# Nanobody mutations against a Weeksellaceae rubredoxin-like domain-containing protein

Target sequence: MIEYNCRVCGFNIFPDEFWEDESPTYLICPCCGCESGNDDYKIDSIKQYRDIWISKGAKWFNPKEIPEDWHLEEQLEKIPTKFR

Starting nanobody (numbered sequentially, not by an antibody scheme): EVQLLESGGGLVQPGGSLRLSCAASGRTYRVRAMGWFRQAPGKGREFVATIFVKDGTTYYGDSVKGRFTISRDNSKNTAYLQMNSLRAEDTAVYYCAAGNVGPDDNYNPEKYDYWGQGTQVTVSS

Co-folded model of the target and the binder:
């Protein structure tokens, strides 16, 4: 199973991948800063990372990557249900 | 693809200072670490310094500890190498490198996927 959406914040990096056949890619989400394989291995870790990230204002890890007209609530809807 | 653009090299007297810059562009989320290696004529590439993008952790080669400082501006995707107390043995071509490198492999040039063109640093009286 190939995962294009960040488990924490839902940001899509297609055609690059956060997870590939249960193996992490170690790519860093430009939105929340989550590192595949280190921060998103267990559901409890995912939720904790997300809660902390949101509590700090949901700031972009790489601000130059912020899409035009970006809205947090719309992006969080892209998180796969099993990681919410 | 990630492109690395290096700048800041030159000629300097012993004891002097230089600051190297390396700007990354392209798919920069592929870059877990940025660093420098250097190569003098007739020698292999020597590890100089690496900085990890996520947490800012730094590593230094033994020959430069205490004299060189690596830093990074995340908003510009640019790493900097401040070189102080330069010596003749620091003379080399300095290469910026970047990649999806693990913490235990930060010193190994074979683990870095992207390389700059190199900038000459010459320390001479």

All structures and effects described here are computed predictions, and none is measured.

## 1. Thr28Lys and Tyr29Arg

In CDR1, Thr28 grazes target Asn62 and Glu65, while Tyr29 lies against target Ile13, Asp16, Leu27 and Pro30 and hydrogen-bonds to Asp16. When both mutations are modeled, the complex is destabilized. No reliable binding mode emerges, possibly because arginine suits this largely nonpolar patch poorly. The starting design remains the template.

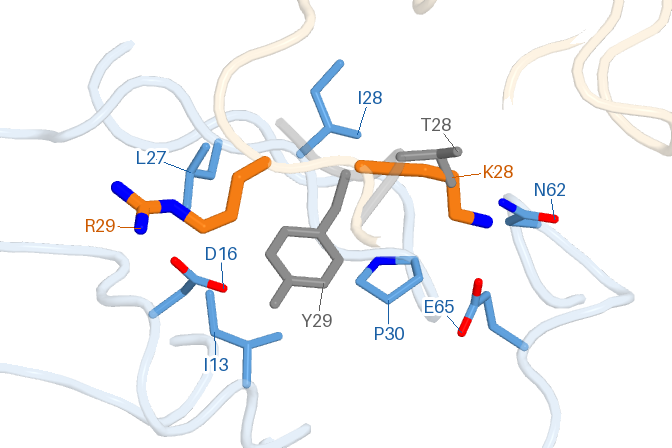
Tyr29Arg and Thr28Lys, superposed on the earlier pose, near target Ile13, Asp16 and Glu65 (old side chains gray, new orange, target blue). The close-ups each come from a single predicted structure, whose polar contacts are dashed; the discussion ignores those that don't recur across predictions.

## 2. Asn100Phe

Asn100 in CDR3 hydrogen-bonds to the backbone of target Thr25. Versus the template, Asn100Phe is probably the weaker binder. Its placement is uncertain, and a phenyl ring cannot supply that bond.

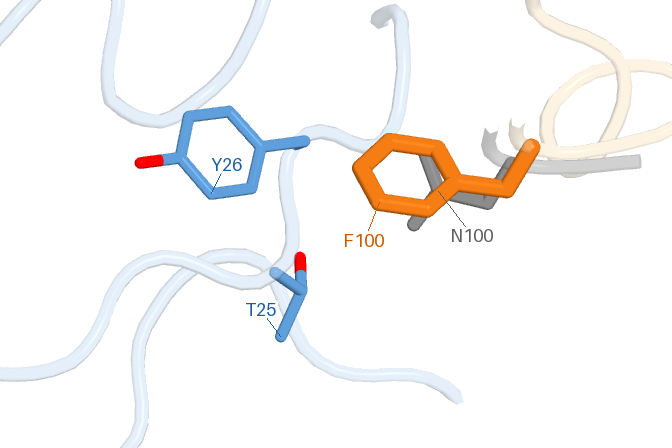
Asn100Phe with target Thr25 and Tyr26.

## 3. Tyr29Trp and Arg30Asn

Tyr29 covers the target's Ile13/Pro30 patch, and neighboring Arg30 forms a salt bridge with target Asp16. Taken together, the mutations appear to favor binding, and this candidate becomes the template. Trp29 leaves target Leu27 but gains a backbone-to-backbone hydrogen bond with target Ile28. Both new residues hydrogen-bond to Asp16, and binder Arg27 now bonds to the backbone of target Ile13 and Phe14, suggesting a better-seated CDR1.

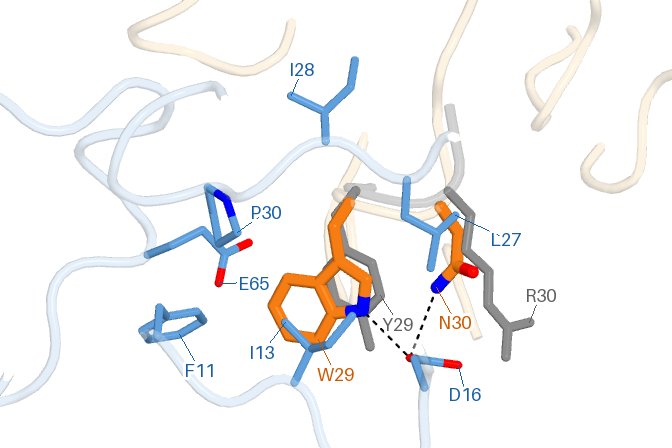
Tyr29Trp and Arg30Asn with target Ile13, Asp16, Ile28 and Pro30.

## 4. Asn30Asp, Val31Tyr, Val53Thr and Lys54Arg

In CDR1, Asn30 bonds to target Asp16 and Val31 brushes target Ile28. In CDR2, Val53 rests on target Ile28 and Phe61, while Lys54 engages target Asp39, Tyr49 and the Gly33 backbone. Relative to the template, these mutations make the predicted interaction much weaker. No dependable pose results. Repulsion between Asp30 and target Asp16 is one possible cause.

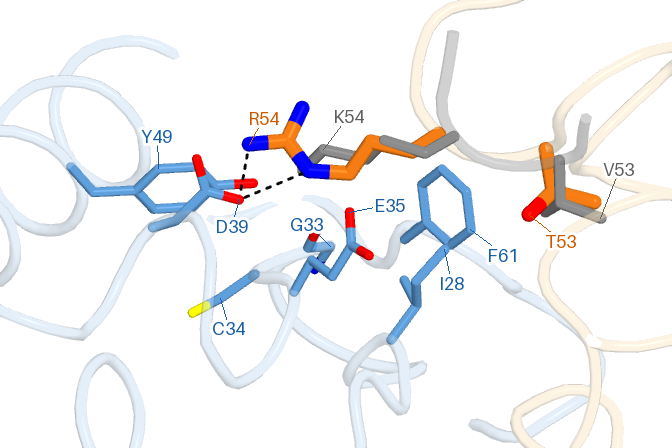
Lys54Arg and Val53Thr with target Ile28, Asp39, Tyr49 and Phe61.

## 5. Trp29Tyr, Asn30Arg, Asn100Arg and Asp113Lys

Trp29 and Asn30 bond to target Asp16, Asn100 bonds to target Thr25, and Asp113 in CDR3 has no stable contact. With these mutations, predicted binding moves downward. The complex is too uncertain for contacts to explain why, but added positive charge is apparently not enough by itself.

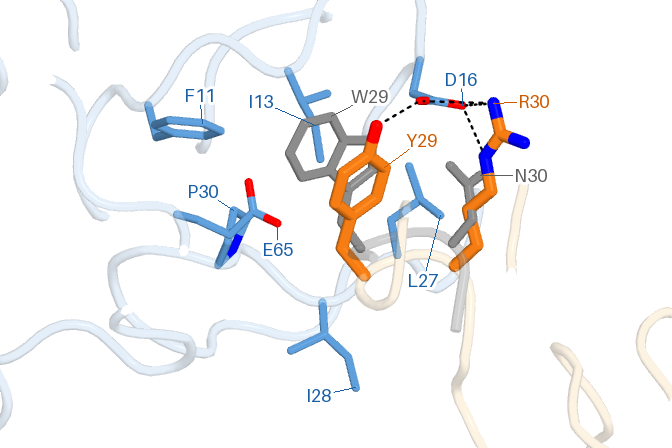
Trp29Tyr and Asn30Arg with target Ile13, Asp16 and Pro30.

## 6. Arg32Leu

Arg32 in CDR1 lies against target Tyr26 and forms a salt bridge with target Glu35, both on strands. When Arg32Leu is modeled, the complex is strongly destabilized. No convincing pose remains. Leucine is shorter and uncharged, so the ionic pairing probably matters.

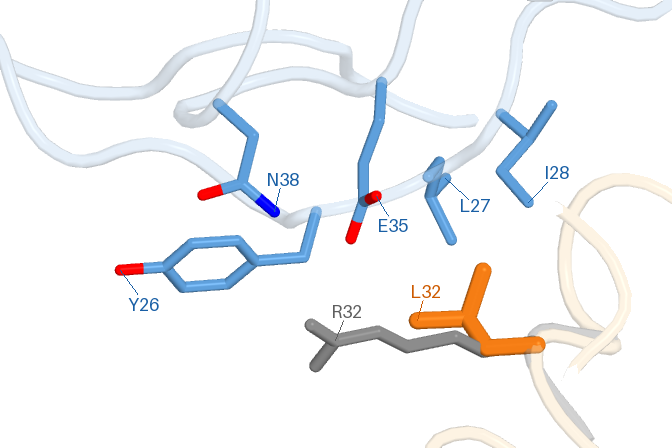
Arg32Leu with target Tyr26 and Glu35.

## 7. Thr28Asn, Trp29Arg, Asn30Tyr and Val31Ile

In the template, Thr28 hydrogen-bonds to target Asn62 and Glu65, Trp29 covers the nonpolar patch, Asn30 bonds to target Asp16, and Val31 skims target Ile28. This candidate is probably a far weaker binder. It lacks a reliable pose, like the earlier Arg29 candidate, although any of the mutations could be responsible.

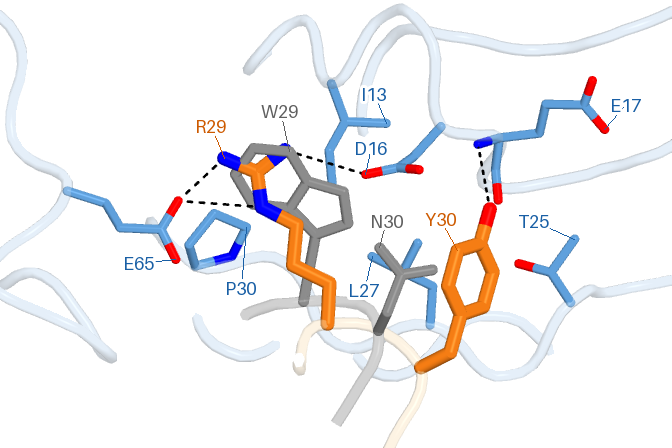
Trp29Arg and Asn30Tyr with target Ile13, Asp16, Leu27 and Pro30.

## 8. Asn30Arg

Asn30 offers target Asp16 a neutral hydrogen bond. Taken on its own, Asn30Arg appears to favor binding and is carried forward. The restored arginine lies along Asp16 and forms a salt bridge, so charge complementarity is the likely benefit. The gain in candidate 3 therefore points to Trp29.

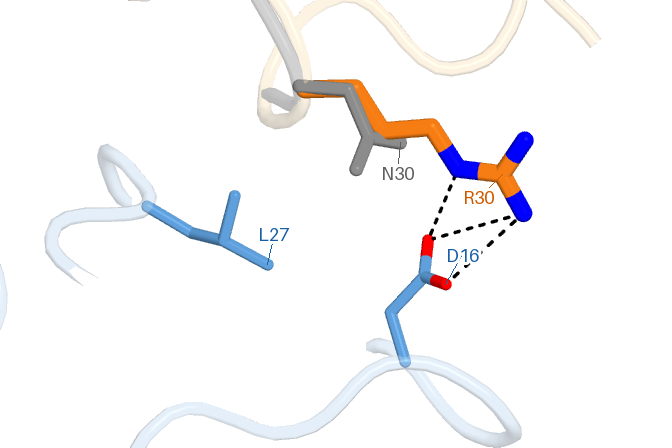
Asn30Arg with target Asp16 and Leu27.

## 9. Phe52Tyr and Gly102Asn

Neither Phe52 in CDR2 nor Gly102 in CDR3 contacts the target consistently. Relative to the template, the pair makes the predicted interaction weaker. The new residues also make no lasting contact, leaving the loss unexplained.

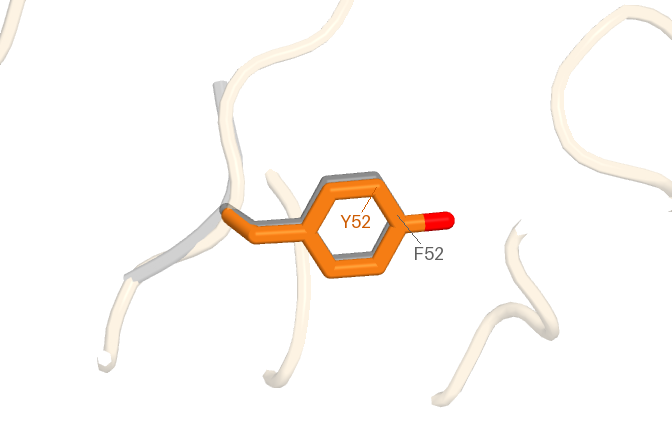
Phe52Tyr, with no target residue near enough to show.

## 10. Val53Ser and Asn100Lys

Val53 rests on target Ile28 and Phe61, and Asn100 bonds to the target's Thr25 backbone. For this pair, the direction of predicted binding is downward. Ser53 only grazes valine's partners, Lys100 merely brushes target Thr25 and Leu27, and binder framework Asn74 loses its bond to the Phe61 backbone. Reduced nonpolar contact and lost hydrogen bonds may both contribute.

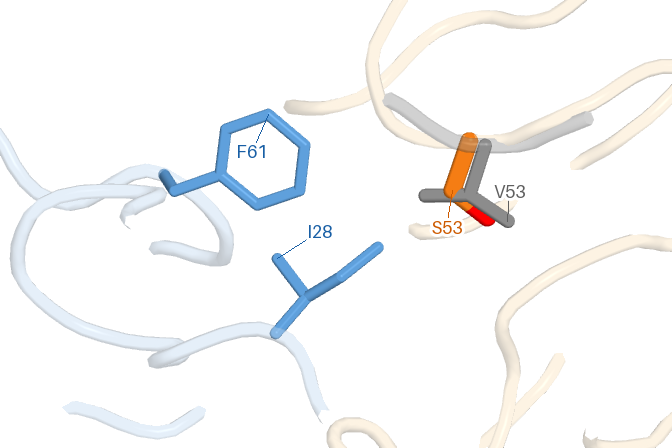
Val53Ser with target Ile28 and Phe61.

## 11. Trp29Met, Ala33Leu, Phe52Tyr and Asp113Glu

Trp29 contacts target Ile13, Asp16, Ile28 and Pro30, whereas Ala33 (CDR1), Phe52 and Asp113 have no steady partners. When these mutations are modeled, the complex is stabilized, and all four enter the template.

Met29 gives up the Asp16 hydrogen bond but reaches target Leu27 and keeps the backbone bond to Ile28. Tyr52 now hydrogen-bonds to target Glu35, unlike in candidate 9. Leu33 and Glu113 make no stable contact, and binder Asn74 loses its bond to target Phe61. Methionine's flexible fit and the tyrosine hydroxyl are plausible contributors, but neither is isolated.

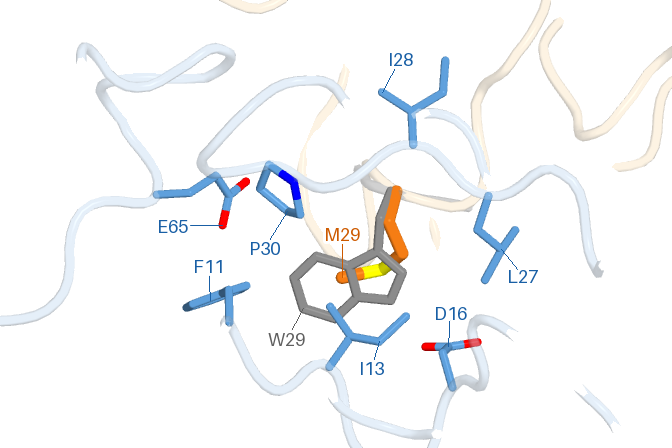
Trp29Met with target Ile13, Asp16, Leu27 and Pro30.

## 12. Met29Tyr, Val31Ile, Asn106Leu and Lys111Glu

Met29 fills the nonpolar patch, Val31 grazes target Ile28, and Asn106 and Lys111 in CDR3 have no persistent contacts. Versus the template, this candidate is probably much the weaker binder. Tyr29 adds a bond to target Asp16, and the other new residues gain nothing. Binder Arg27 loses its bonds to the target backbone and Val53 leaves target Ile28, suggesting that the loops shift.

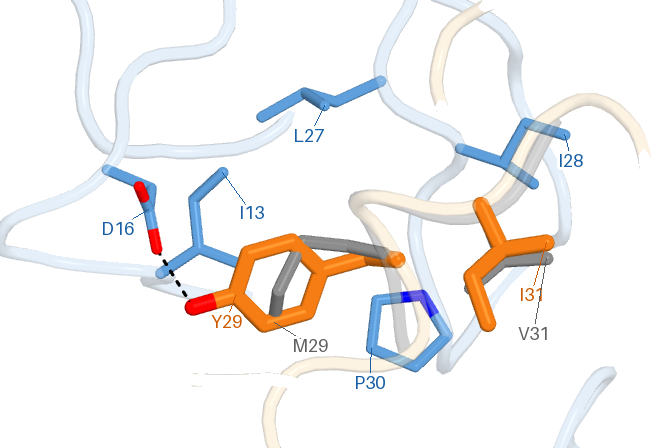
Met29Tyr and Val31Ile with target Ile13, Asp16 and Ile28.

## 13. Met29Arg and Arg32Lys

Met29 sits among target Ile13, Leu27 and Pro30, while Arg32 engages target Tyr26 and Glu35. Together, the mutations appear to disfavor binding strongly. No trustworthy pose is found. Lysine keeps the charge but lacks arginine's reach and flat guanidinium group, although Arg29 alone might account for the loss.

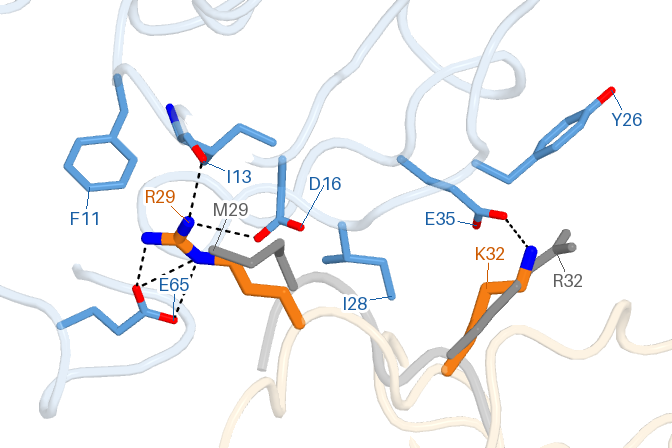
Met29Arg and Arg32Lys with target Ile13, Tyr26 and Glu35.

## 14. Arg27Tyr and Met29Val

Arg27 in CDR1 pairs with target Asp16 and bonds to the Ile13 and Phe14 backbone. Met29 covers the patch and shares a backbone bond with target Ile28. Relative to the template, these mutations make the predicted interaction far weaker.

Tyr27 only rests against Ile13. Val29 keeps the nonpolar contacts but loses the backbone bond, and binder Val53 also leaves Ile28. New contacts from binder Thr28 to target Glu65 and binder Asn100 to target Leu27 apparently cannot replace the lost polar anchors.

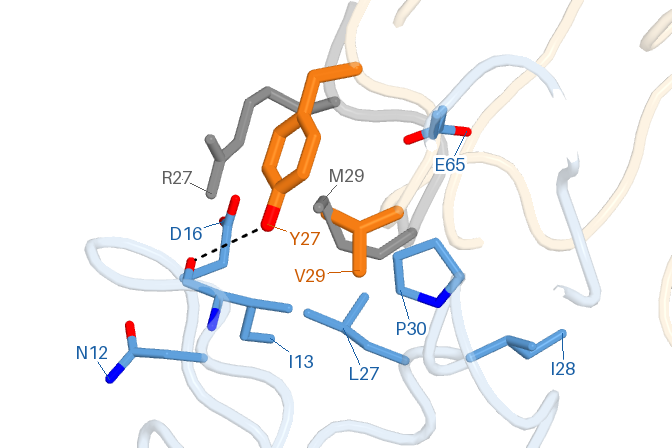
Met29Val and Arg27Tyr with target Ile13, Asp16, Leu27 and Ile28.

## 15. Asp55Gly

Asp55 in CDR2 has no stable target contact. With Asp55Gly, predicted binding moves upward, and the mutation is retained. Gly55 makes no contact either, and binder Val53 leaves target Ile28, so contacts do not explain the gain. Glycine may ease the turn or remove repulsion from the acidic target.

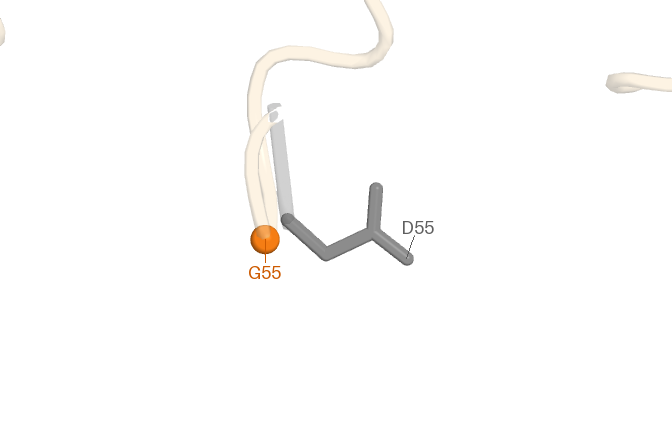
Asp55Gly, with no target residue within drawing range.

## 16. Met29Tyr

Met29 lies against target Ile13, Asp16, Leu27 and Pro30. When Met29Tyr is modeled alone, the complex is strongly destabilized. Tyr29 keeps these contacts and adds a hydrogen bond to Asp16, but binder Arg27 again loses its backbone bonds, and binder Arg30 shifts its packing from Asp16 to Leu27. Because tryptophan allows the Arg27 bonds, tyrosine's geometry is a likelier cause than bulk.

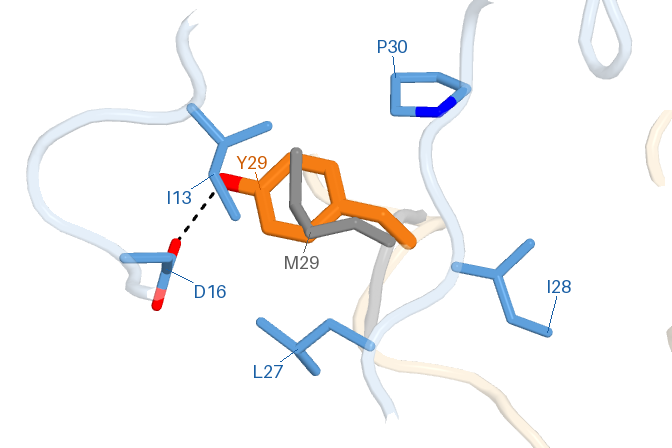
Met29Tyr with target Ile13, Asp16, Leu27 and Pro30.

## What the predictions favor

Candidate 15 is the best design and is predicted to bind far better than the start, through a confidently modeled interface. It carries Tyr29Met, Ala33Leu, Phe52Tyr, Asp55Gly and Asp113Glu.

Final sequence: EVQLLESGGGLVQPGGSLRLSCAASGRTMRVRLMGWFRQAPGKGREFVATIYVKGGTTYYGDSVKGRFTISRDNSKNTAYLQMNSLRAEDTAVYYCAAGNVGPDDNYNPEKYEYWGQGTQVTVSS

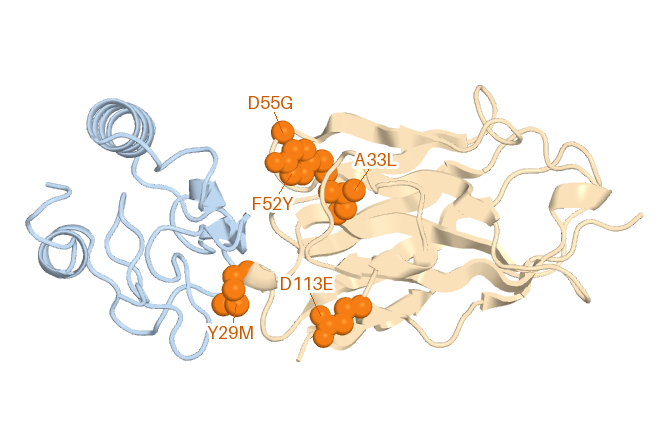
The final complex, with the target pale blue, the binder pale orange and side chains that differ from the start as orange spheres.

The predictions favor a CDR1 that places arginines beside target carboxylates: Arg27 and Arg30 at Asp16, and Arg32 at Glu35 and Tyr26. Among them, position 29 is best served by flexible, nonpolar methionine, which covers the target's Ile13/Leu27/Pro30 patch while preserving Arg27's bonds to the target backbone.

Supporting binder residues, less clearly isolated, are polar Thr28 at target Asn62 and Glu65, the Tyr52 hydroxyl at target Glu35, nonpolar Val53 at target Phe61, cationic Lys54 at target Asp39, and the Asn100 amide at target Thr25. Glycine is preferred to aspartate at position 55.

The predictions argue against Tyr29, Leu32 and Phe100, each tested alone, and against Arg29, tested only in combinations. They also discourage adding a hydrogen bond at the expense of its neighbors' contacts.